Engineer: The target is a protein of the peptidase inhibitor family I36, from Actinomycetes.

Its sequence: MATTETGSGPLRTRSAAVALAGLAVAAGLTATTAGAAQASDSEEHCVLDVSSREYTCHGTPADARQRGQRIADTTGEVIGATVFEDVDYGGSSLTITVPEPCPKNDNVDFWLDLDDHWQNRISSVQTWSTCWVWLYPDSGDRAGPYKENHPDVGDHINDRTVTVGLS

The starting minibinder: QLPRMNSLDRSPESDRLLSELAQALAAEFRRAAEAGGSFSEAWRHFDRLKREYGIDAEYQNELQDLIFSALQ

Predicted starting complex, target first:
């Protein structure tokens, strides 16, 4: 039985530039679709500090990331999670900073009750700083822990989360 | 079999690949930031690579950290 090798062999995979070059080429071809960024007019990328409750929103994800990094640099806090309105980390985003990397003590250590804007909108999540994400609906069973990035939180919890826990 | 980036099977090759992926992905995130655009396409590509190489949660976290450190 012949082994089928697709693409370059394992040693050539250190040249991950092949896969990432496709990424760069796609970006080049999309230059004619400048209007594709129109979602940013309605998209907000917000940062919430769970300790101080400081909350800022930005028009681009890069500005929100800079804000989160500035919080980390000035307070010693860390980004614990980012949650997203759309699947595949799309749409508006909320970056949640926490006072320390999530302790591994079998507890949900940080909690965020979502405001009216964010309730029932979360579709994808990213984990940061050793944190696992838990999603709590208004009624019924929680989902999680999401121990790594999930581009789709699943039908059982999608658009139903009112509280986020980090552990 | 495709190479797997499982942190339990760390090797110099997998660590080098992680660094190479981080640099190339950082370039994509940087271009999106400079254009004032969404990170959605860069994150989708990150996820495709994570699936393709079987990147586990520990390597995912390291890759994310390396990407955003390289942006600074």
């Amino acid at each position: 039985m012949a082994t089928t090798e697709t693409g370059s062999g394992p040693l050539r995979t250190r040249s991950a530039a092949v896969a990432l070059a496709g990424l760069a080429v796609a970006a080049g071809l999309t230059a004619t679709t400048a209007g594709a960024a129109q979602a940013s007019d309605s998209e907000e990328h917000c940062v919430l500090d769970v300790s101080s409750r400081e909350y800022t929103c930005h028009g681009t994800p890069a500005d929100a990331r800079q804000r989160g990094q500035r919080i980390a640099d000035t307070t010693g806090e860390v980004i614990g999670a980012t949650v997203f309105e759309d699947v595949d980390y799309g749409g508006s985003s909320l970056t949640i900073t926490v006072p320390e990397p999530c302790p591994k003590n079998d507890n949900v250590d940080f909690w965020l009750d979502l405001d009216d804007h964010w309730q029932n909108r979360i579709s994808s999540v990213q984990t940061w700083s050793t944190c696992w994400v838990w999603l709590y609906p208004d009624s019924g069973d929680r989902a999680g822990p999401y121990k790594e990035n999930h581009p789709d939180v699943g039908d059982h919890i999608n658009d139903r989360t009112v509280t986020v826990g980090l552990s | 079999q495709l190479p797997r980036m499982n942190s339990l099977d760390r090797s110099p090759e997998s660590d080098r690949l992680l660094s190479e992926l981080a640099q190339a992905l950082a370039a994509e995130f940087r271009r999106a930031a400079e254009a004032g655009g969404s990170f959605s396409e860069a994150w989708r590509h990150f996820d495709r690579l994570k699936r393709e190489y079987g990147i586990d949660a520990e390597y995912q976290n390291e890759l994310q950290d390396l990407i955003f450190s390289a942006l600074q």

Analyst: All structures and binding changes here are computed predictions, and none is a measurement.

Engineer: What happens when the binder's Phe39 goes to Leu?

Analyst: The modelled interface deteriorates sharply. Phe39 sits in the loop before the binder's second helix and rests against Pro61 and Ala62, in a target helix. With Leu there is no reliable pose, so its contacts cannot be read. The smaller side chain may cover too little of that nonpolar patch.

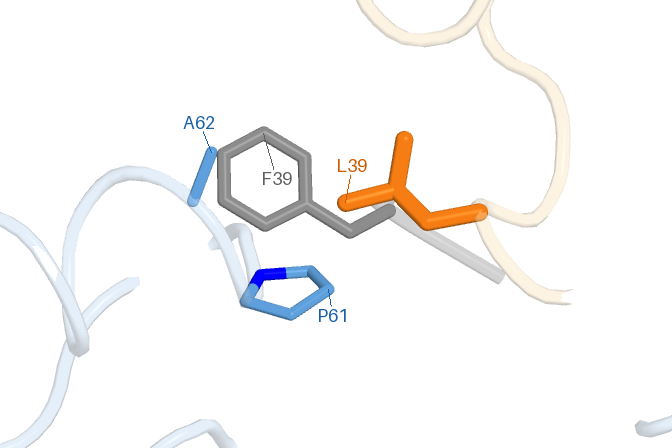
Phe39 to Leu by the target's Pro61 and Ala62, with the old side chain gray, the new one orange and target residues blue. The close-ups each come from a single predicted structure, whose polar contacts are dashed; the description keeps to bonds found in a majority of the models.

Engineer: And Phe39 to Trp?

Analyst: The modelled interface improves. Trp keeps the contacts with the target's Pro61 and Ala62 and also reaches Arg65, a turn further along the helix. Its broad ring system probably covers more of this surface, and such rings lie well against proline and arginine. This mutant becomes the working design.

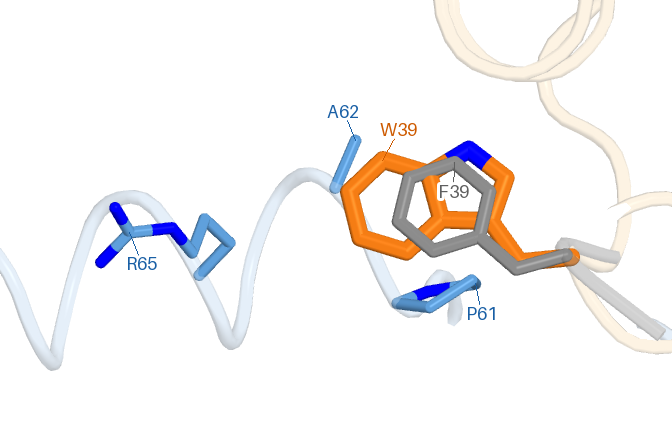
Phe39 to Trp, with the target's Pro61, Ala62 and Arg65.

Engineer: What does Leu18 to Ile do, in the binder's first helix?

Analyst: The modelled interface is essentially unchanged. Neither residue makes lasting contact with the target, and the two are alike in size and hydrophobicity, which may be why the exchange goes unnoticed. The working design keeps Leu18.

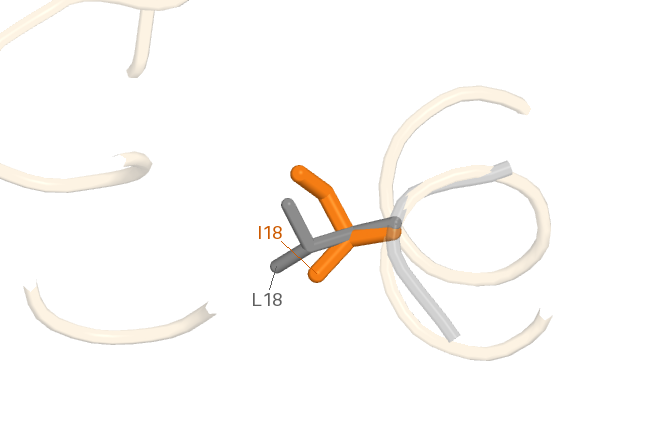
Leu18 to Ile, with no target residue near enough to draw.

Engineer: How about Phe68 to Leu, in the third helix?

Analyst: It improves the modelled interface. Like Phe, Leu lies against the target's Arg65 and Trp128, but the pose shifts and its backbone now hydrogen bonds to Arg65. Elsewhere, the binder's Ser40 and Gln60 gain hydrogen bonds to the backbone of the target's Asp88 and Thr127, respectively, and the binder's Asn61 settles against Trp128. A less bulky side chain seems to let the whole binder seat better. The working design now carries Trp39 and Leu68.

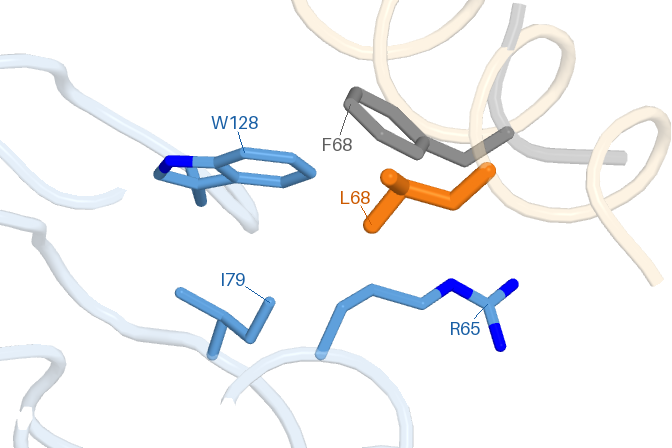
Phe68 to Leu, with the target's Arg65, Ile79 and Trp128.

Engineer: What comes of Asn61 to Ser, on the same helix?

Analyst: The modelled interface deteriorates. Asn61 leans on the target's Trp128, whereas in the shifted pose Ser only grazes the loop residues Ser129 and Thr130. It is probably too short to reach the ring, so Asn stays.

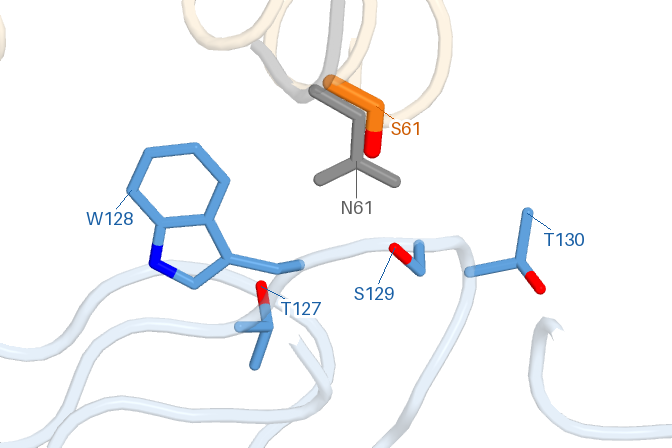
Asn61 to Ser, with the target's Thr127, Trp128, Ser129 and Thr130.

Engineer: And Gly54 to Ala, in the loop between the second and third helices?

Analyst: That brings a large deterioration in the modelled interface. The pose moves, but neither residue holds a contact with the target, so contacts do not explain it. Glycine allows backbone angles that are costly for alanine, and the loop may need them to position the helices.

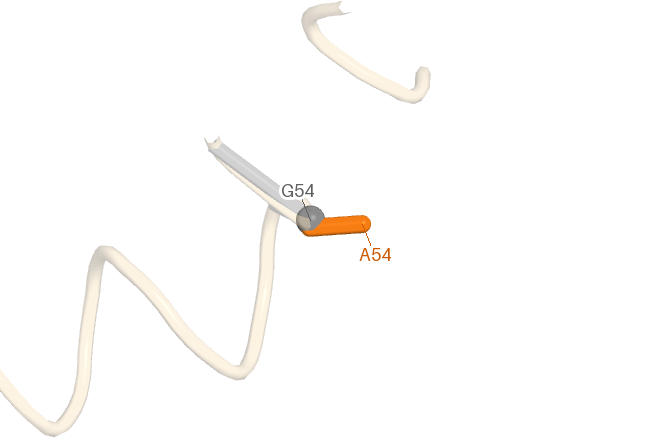
Gly54 to Ala, with the old binder overlaid on the new pose and no target residue within drawing range.

Engineer: How does Ser40 to Arg fare, at the start of the second helix?

Analyst: The modelled interface deteriorates. Ser40 hydrogen bonds to the backbone of Asp88, in a target loop. Arg bonds to the backbone of Val87 instead and lies against Asp88 and Gly90, with no salt bridge despite the nearby acid. The pose shifts, and the binder's Asn61 comes off the target's Trp128. Making room for the long side chain may cost more than its contacts return.

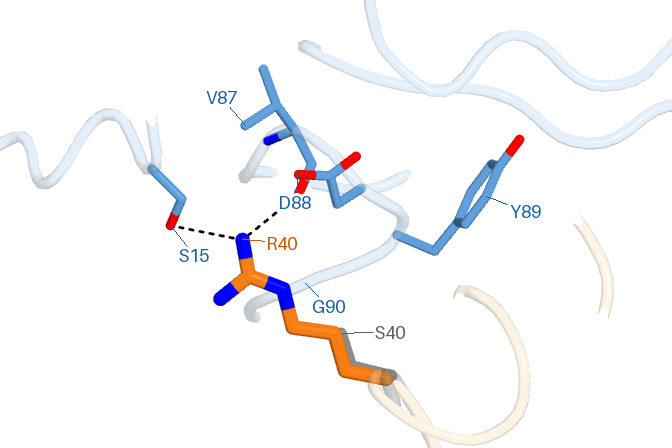
Ser40 to Arg, with the old binder overlaid on the new pose, by the target's Val87, Asp88, Tyr89 and Gly90.

Engineer: What about Arg44 to Glu, a turn along that helix?

Analyst: This substitution makes the modelled interface deteriorate. Arg44 rests on the target's Asp88. Glu still touches it, but puts one negative charge beside another. Repulsion plausibly explains the change of pose, in which the binder's Ser40 loses its hydrogen bond to the Asp88 backbone.

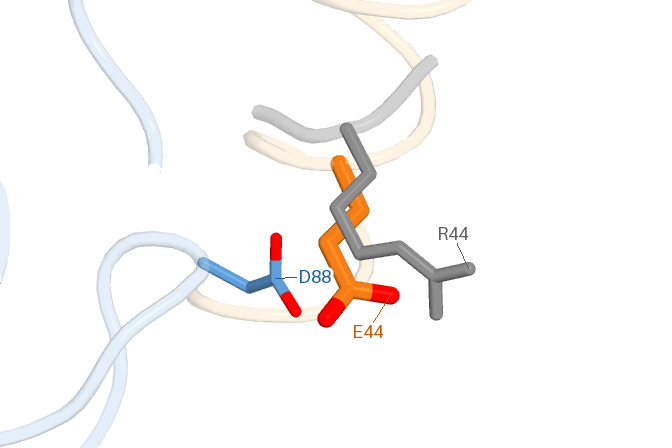
Arg44 to Glu, with the target's Asp88.

Engineer: What is the result of Gln64 to Lys, in the third helix?

Analyst: The modelled interface deteriorates badly. Gln64 lies against the target's Trp128 and hydrogen bonds to Asn149 and the Thr127 backbone. Lys keeps all this and adds a bond to the Thr127 side chain. But the pose shifts, and the binder's Gln60, while gaining a bond to the target's Glu148, loses those to Thr127 and the Asn149 backbone. A glutamine amide both donates and accepts hydrogen bonds, whereas lysine only donates, so Lys may upset the network it shares with its neighbour.

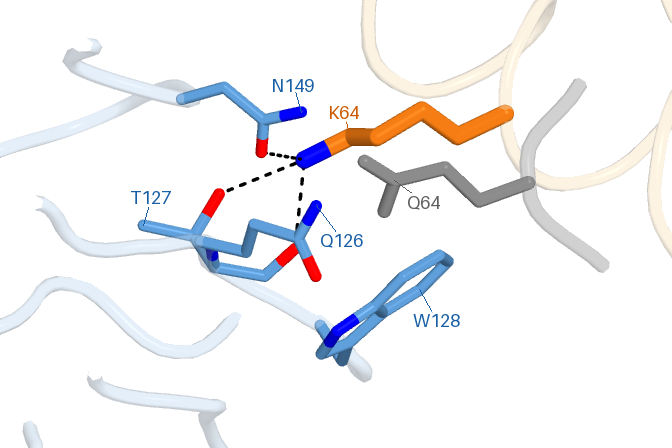
Gln64 to Lys, with the target's Gln126, Thr127, Trp128 and Asn149.

Engineer: What does Trp39 to Lys give?

Analyst: A steep deterioration of the modelled interface, with no dependable pose for the mutant. Trp39 spans the target's Pro61, Ala62 and Arg65. A thin, flexible lysine presumably cannot replace that flat surface, and it would bring a positive charge near Arg65.

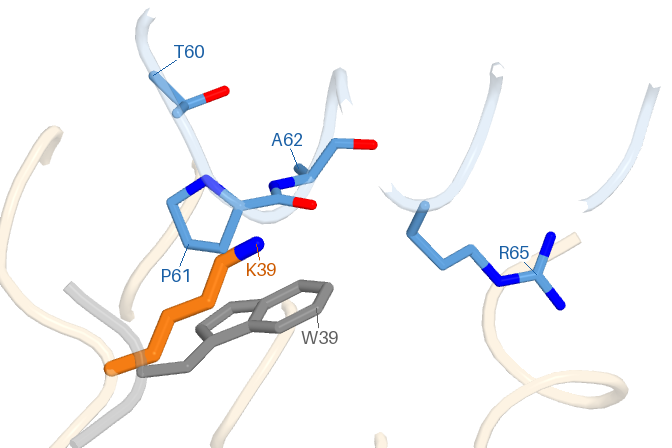
Trp39 to Lys, overlaid on the earlier pose, with the target's Thr60, Pro61, Ala62 and Arg65.

Engineer: And Asn61 to Gln?

Analyst: The modelled interface deteriorates greatly. Longer by a methylene, Gln gives up the contact with the target's Trp128 and hydrogen bonds to the backbone of Thr130. As the pose shifts, the binder's Leu71 meets the target's Arg65, while Leu68 loses its backbone bond to that arginine. The new hydrogen bond may come at the price of a poorly placed third helix.

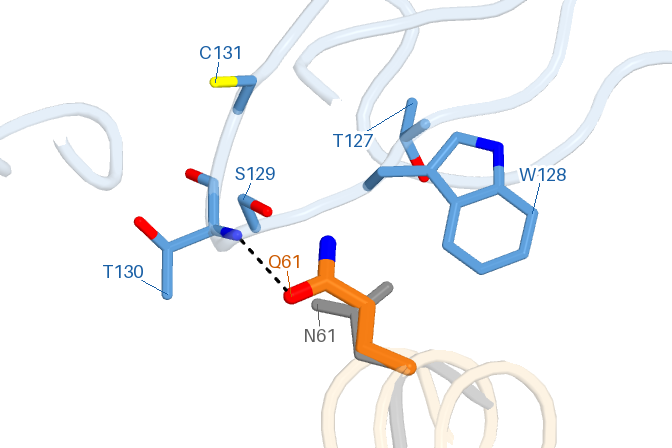
Asn61 to Gln, with the old binder overlaid on the new pose, by the target's Thr127 through Cys131.

Engineer: How does Ser38 to Met turn out, in the loop beside Trp39?

Analyst: Here the modelled interface deteriorates. Ser38 only brushes the target's Glu43 and Pro61. Met presses against Glu43, a charged partner for a nonpolar chain, and in the altered pose the binder's Ser40 loses its bond to the target's Asp88 backbone. The added bulk may nudge the start of the second helix out of place.

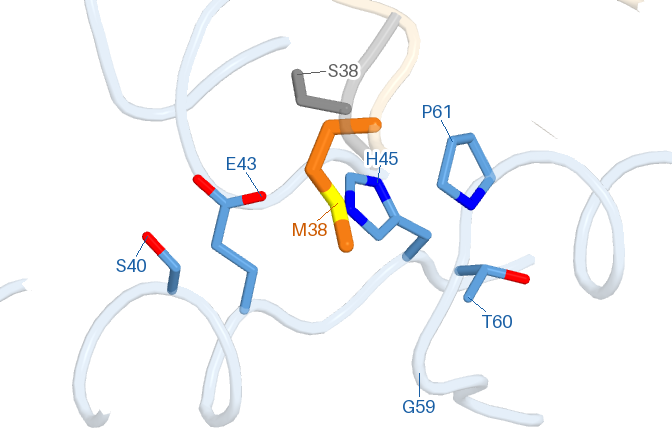
Ser38 to Met, with target residues including Glu43, His45, Thr60 and Pro61.

Engineer: And Ser38 to Val?

Analyst: The modelled interface deteriorates by a wide margin. Val trades the light contacts of Ser for packing against the target's Ala39, and the pose moves. The binder's Ser40 lets go of the Asp88 backbone, and Asn61 leaves Trp128. Serine just before a helix often caps it with its hydroxyl, which neither Val nor Met can do, so its value may lie within the binder.

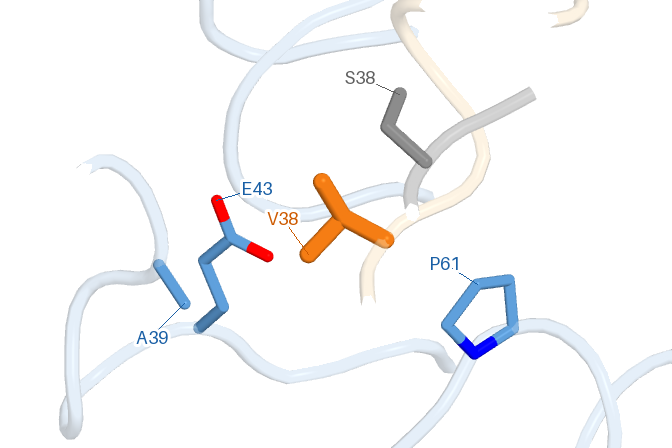
Ser38 to Val, with the target's Ala39, Glu43 and Pro61.

Engineer: What happens with Asp65 to Ala, in the binder's third helix?

Analyst: It causes the modelled interface to deteriorate. Both residues only skim the target's Trp128, yet the pose changes and the binder's Leu68 loses its backbone bond to the target's Arg65. The contacts at the substituted position do not account for this.

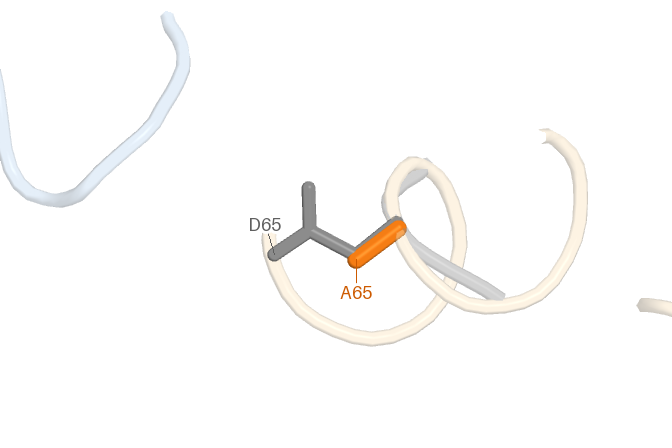
Asp65 to Ala, with the old binder overlaid on the new pose and no target residue close enough to show.

Engineer: How about Asn61 to Leu?

Analyst: The modelled interface deteriorates. Leu is similar in shape to Asn and keeps the contact with the target's Trp128, but the pose shifts and the binder's Gln60 loses its bond to the Thr127 backbone. Touching the ring is apparently not enough. Taken with Ser and Gln, this suggests that both the length and the polarity of Asn suit the site.

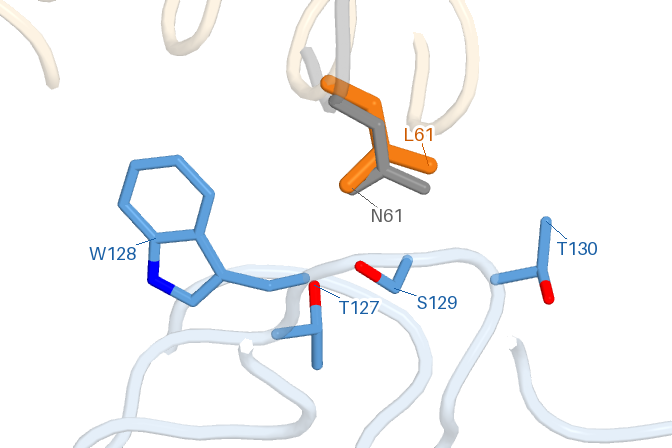
Asn61 to Leu, with the target's Thr127, Trp128, Ser129 and Thr130.

Engineer: What does Leu68 to Ile do?

Analyst: With Ile, the modelled interface deteriorates. It still lies against the target's Arg65 and Trp128, but the pose moves and the backbone bond to Arg65 disappears. Ile branches closer to the backbone than Leu, which may change how the helix sits.

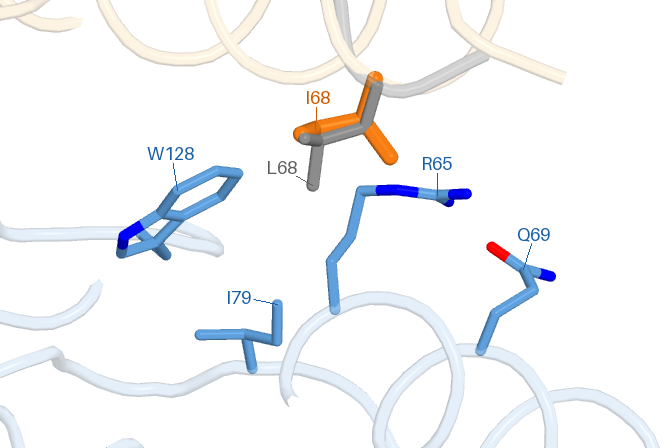
Leu68 to Ile, with the target's Arg65, Gln69, Ile79 and Trp128.

Engineer: And Leu68 to Lys?

Analyst: The modelled interface deteriorates severely, and no trustworthy pose emerges. Leu68 fits against the target's Trp128 and Arg65. Lys would probably have to bury some of its charge there, next to an arginine that repels it.

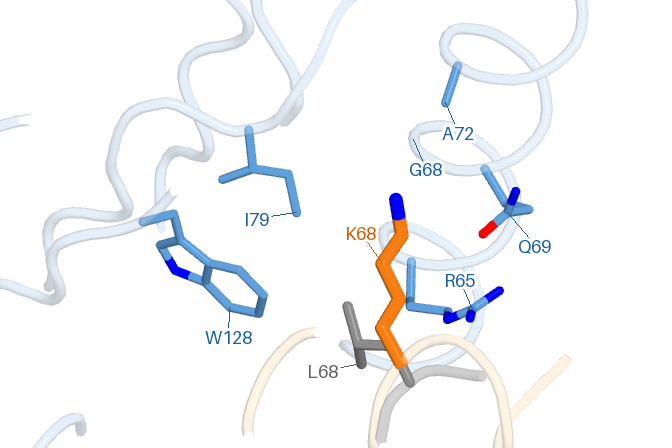
Leu68 to Lys, overlaid on the earlier pose, with target residues including Arg65, Ile79 and Trp128.

Engineer: What comes of Trp39 to Leu?

Analyst: A large deterioration in the modelled interface. Leu holds on to the target's Pro61 but loses Ala62 and Arg65. The pose shifts, and although the binder's Leu71 picks up Arg65, Leu68 loses its backbone bond to it. As in the starting design, Leu seems too small for this patch.

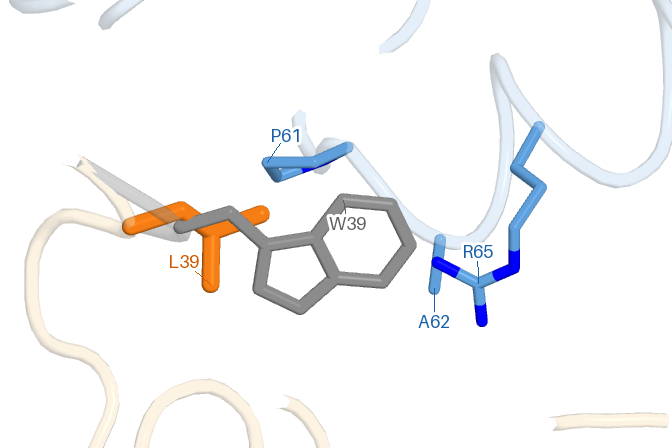
Trp39 to Leu, with the target's Pro61, Ala62 and Arg65.

Engineer: Which design is best overall?

Analyst: The working design, with Phe39 to Trp and Phe68 to Leu. Its modelled interface is greatly improved over the start, and the predicted pose is confident.

Its sequence: QLPRMNSLDRSPESDRLLSELAQALAAEFRRAAEAGGSWSEAWRHFDRLKREYGIDAEYQNELQDLILSALQ

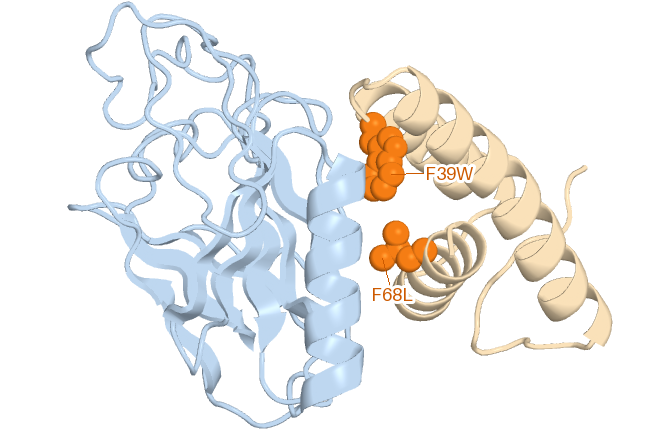
The whole final complex, with the target pale blue, the binder pale orange and the side chains that differ from the start as orange spheres.

Engineer: So what does this target want from a binder?

Analyst: The predictions favor a large aromatic at binder position 39, best of all Trp, over the target's Pro61, Ala62 and Arg65. At 68 they favor Leu against Arg65 and Trp128, ahead of Phe, Ile or Lys. The target's Trp128 is a hub, also met by the binder's Trp43, Asn61 and Gln64, and at 61 a compact amide does best. The binder's Gln60 and Gln64 supply hydrogen bonds to the target's Thr127 and Asn149.

On the second helix, they favor a small Ser40 and a positive Arg44 by the target's Asp88. The binder's Trp43 and Asp47 meet Tyr89, and Lys50 forms a salt bridge with Glu148, though these three and Gln60 are never varied here.

The predictions argue against lysine at 39, 64 or 68, an acid at 44, and larger side chains at 38 or 40. They also favor keeping the binder's Gly54 and Asp65, despite little or no target contact. A new local contact tends not to pay when the shifted pose gives up hydrogen bonds or packing elsewhere.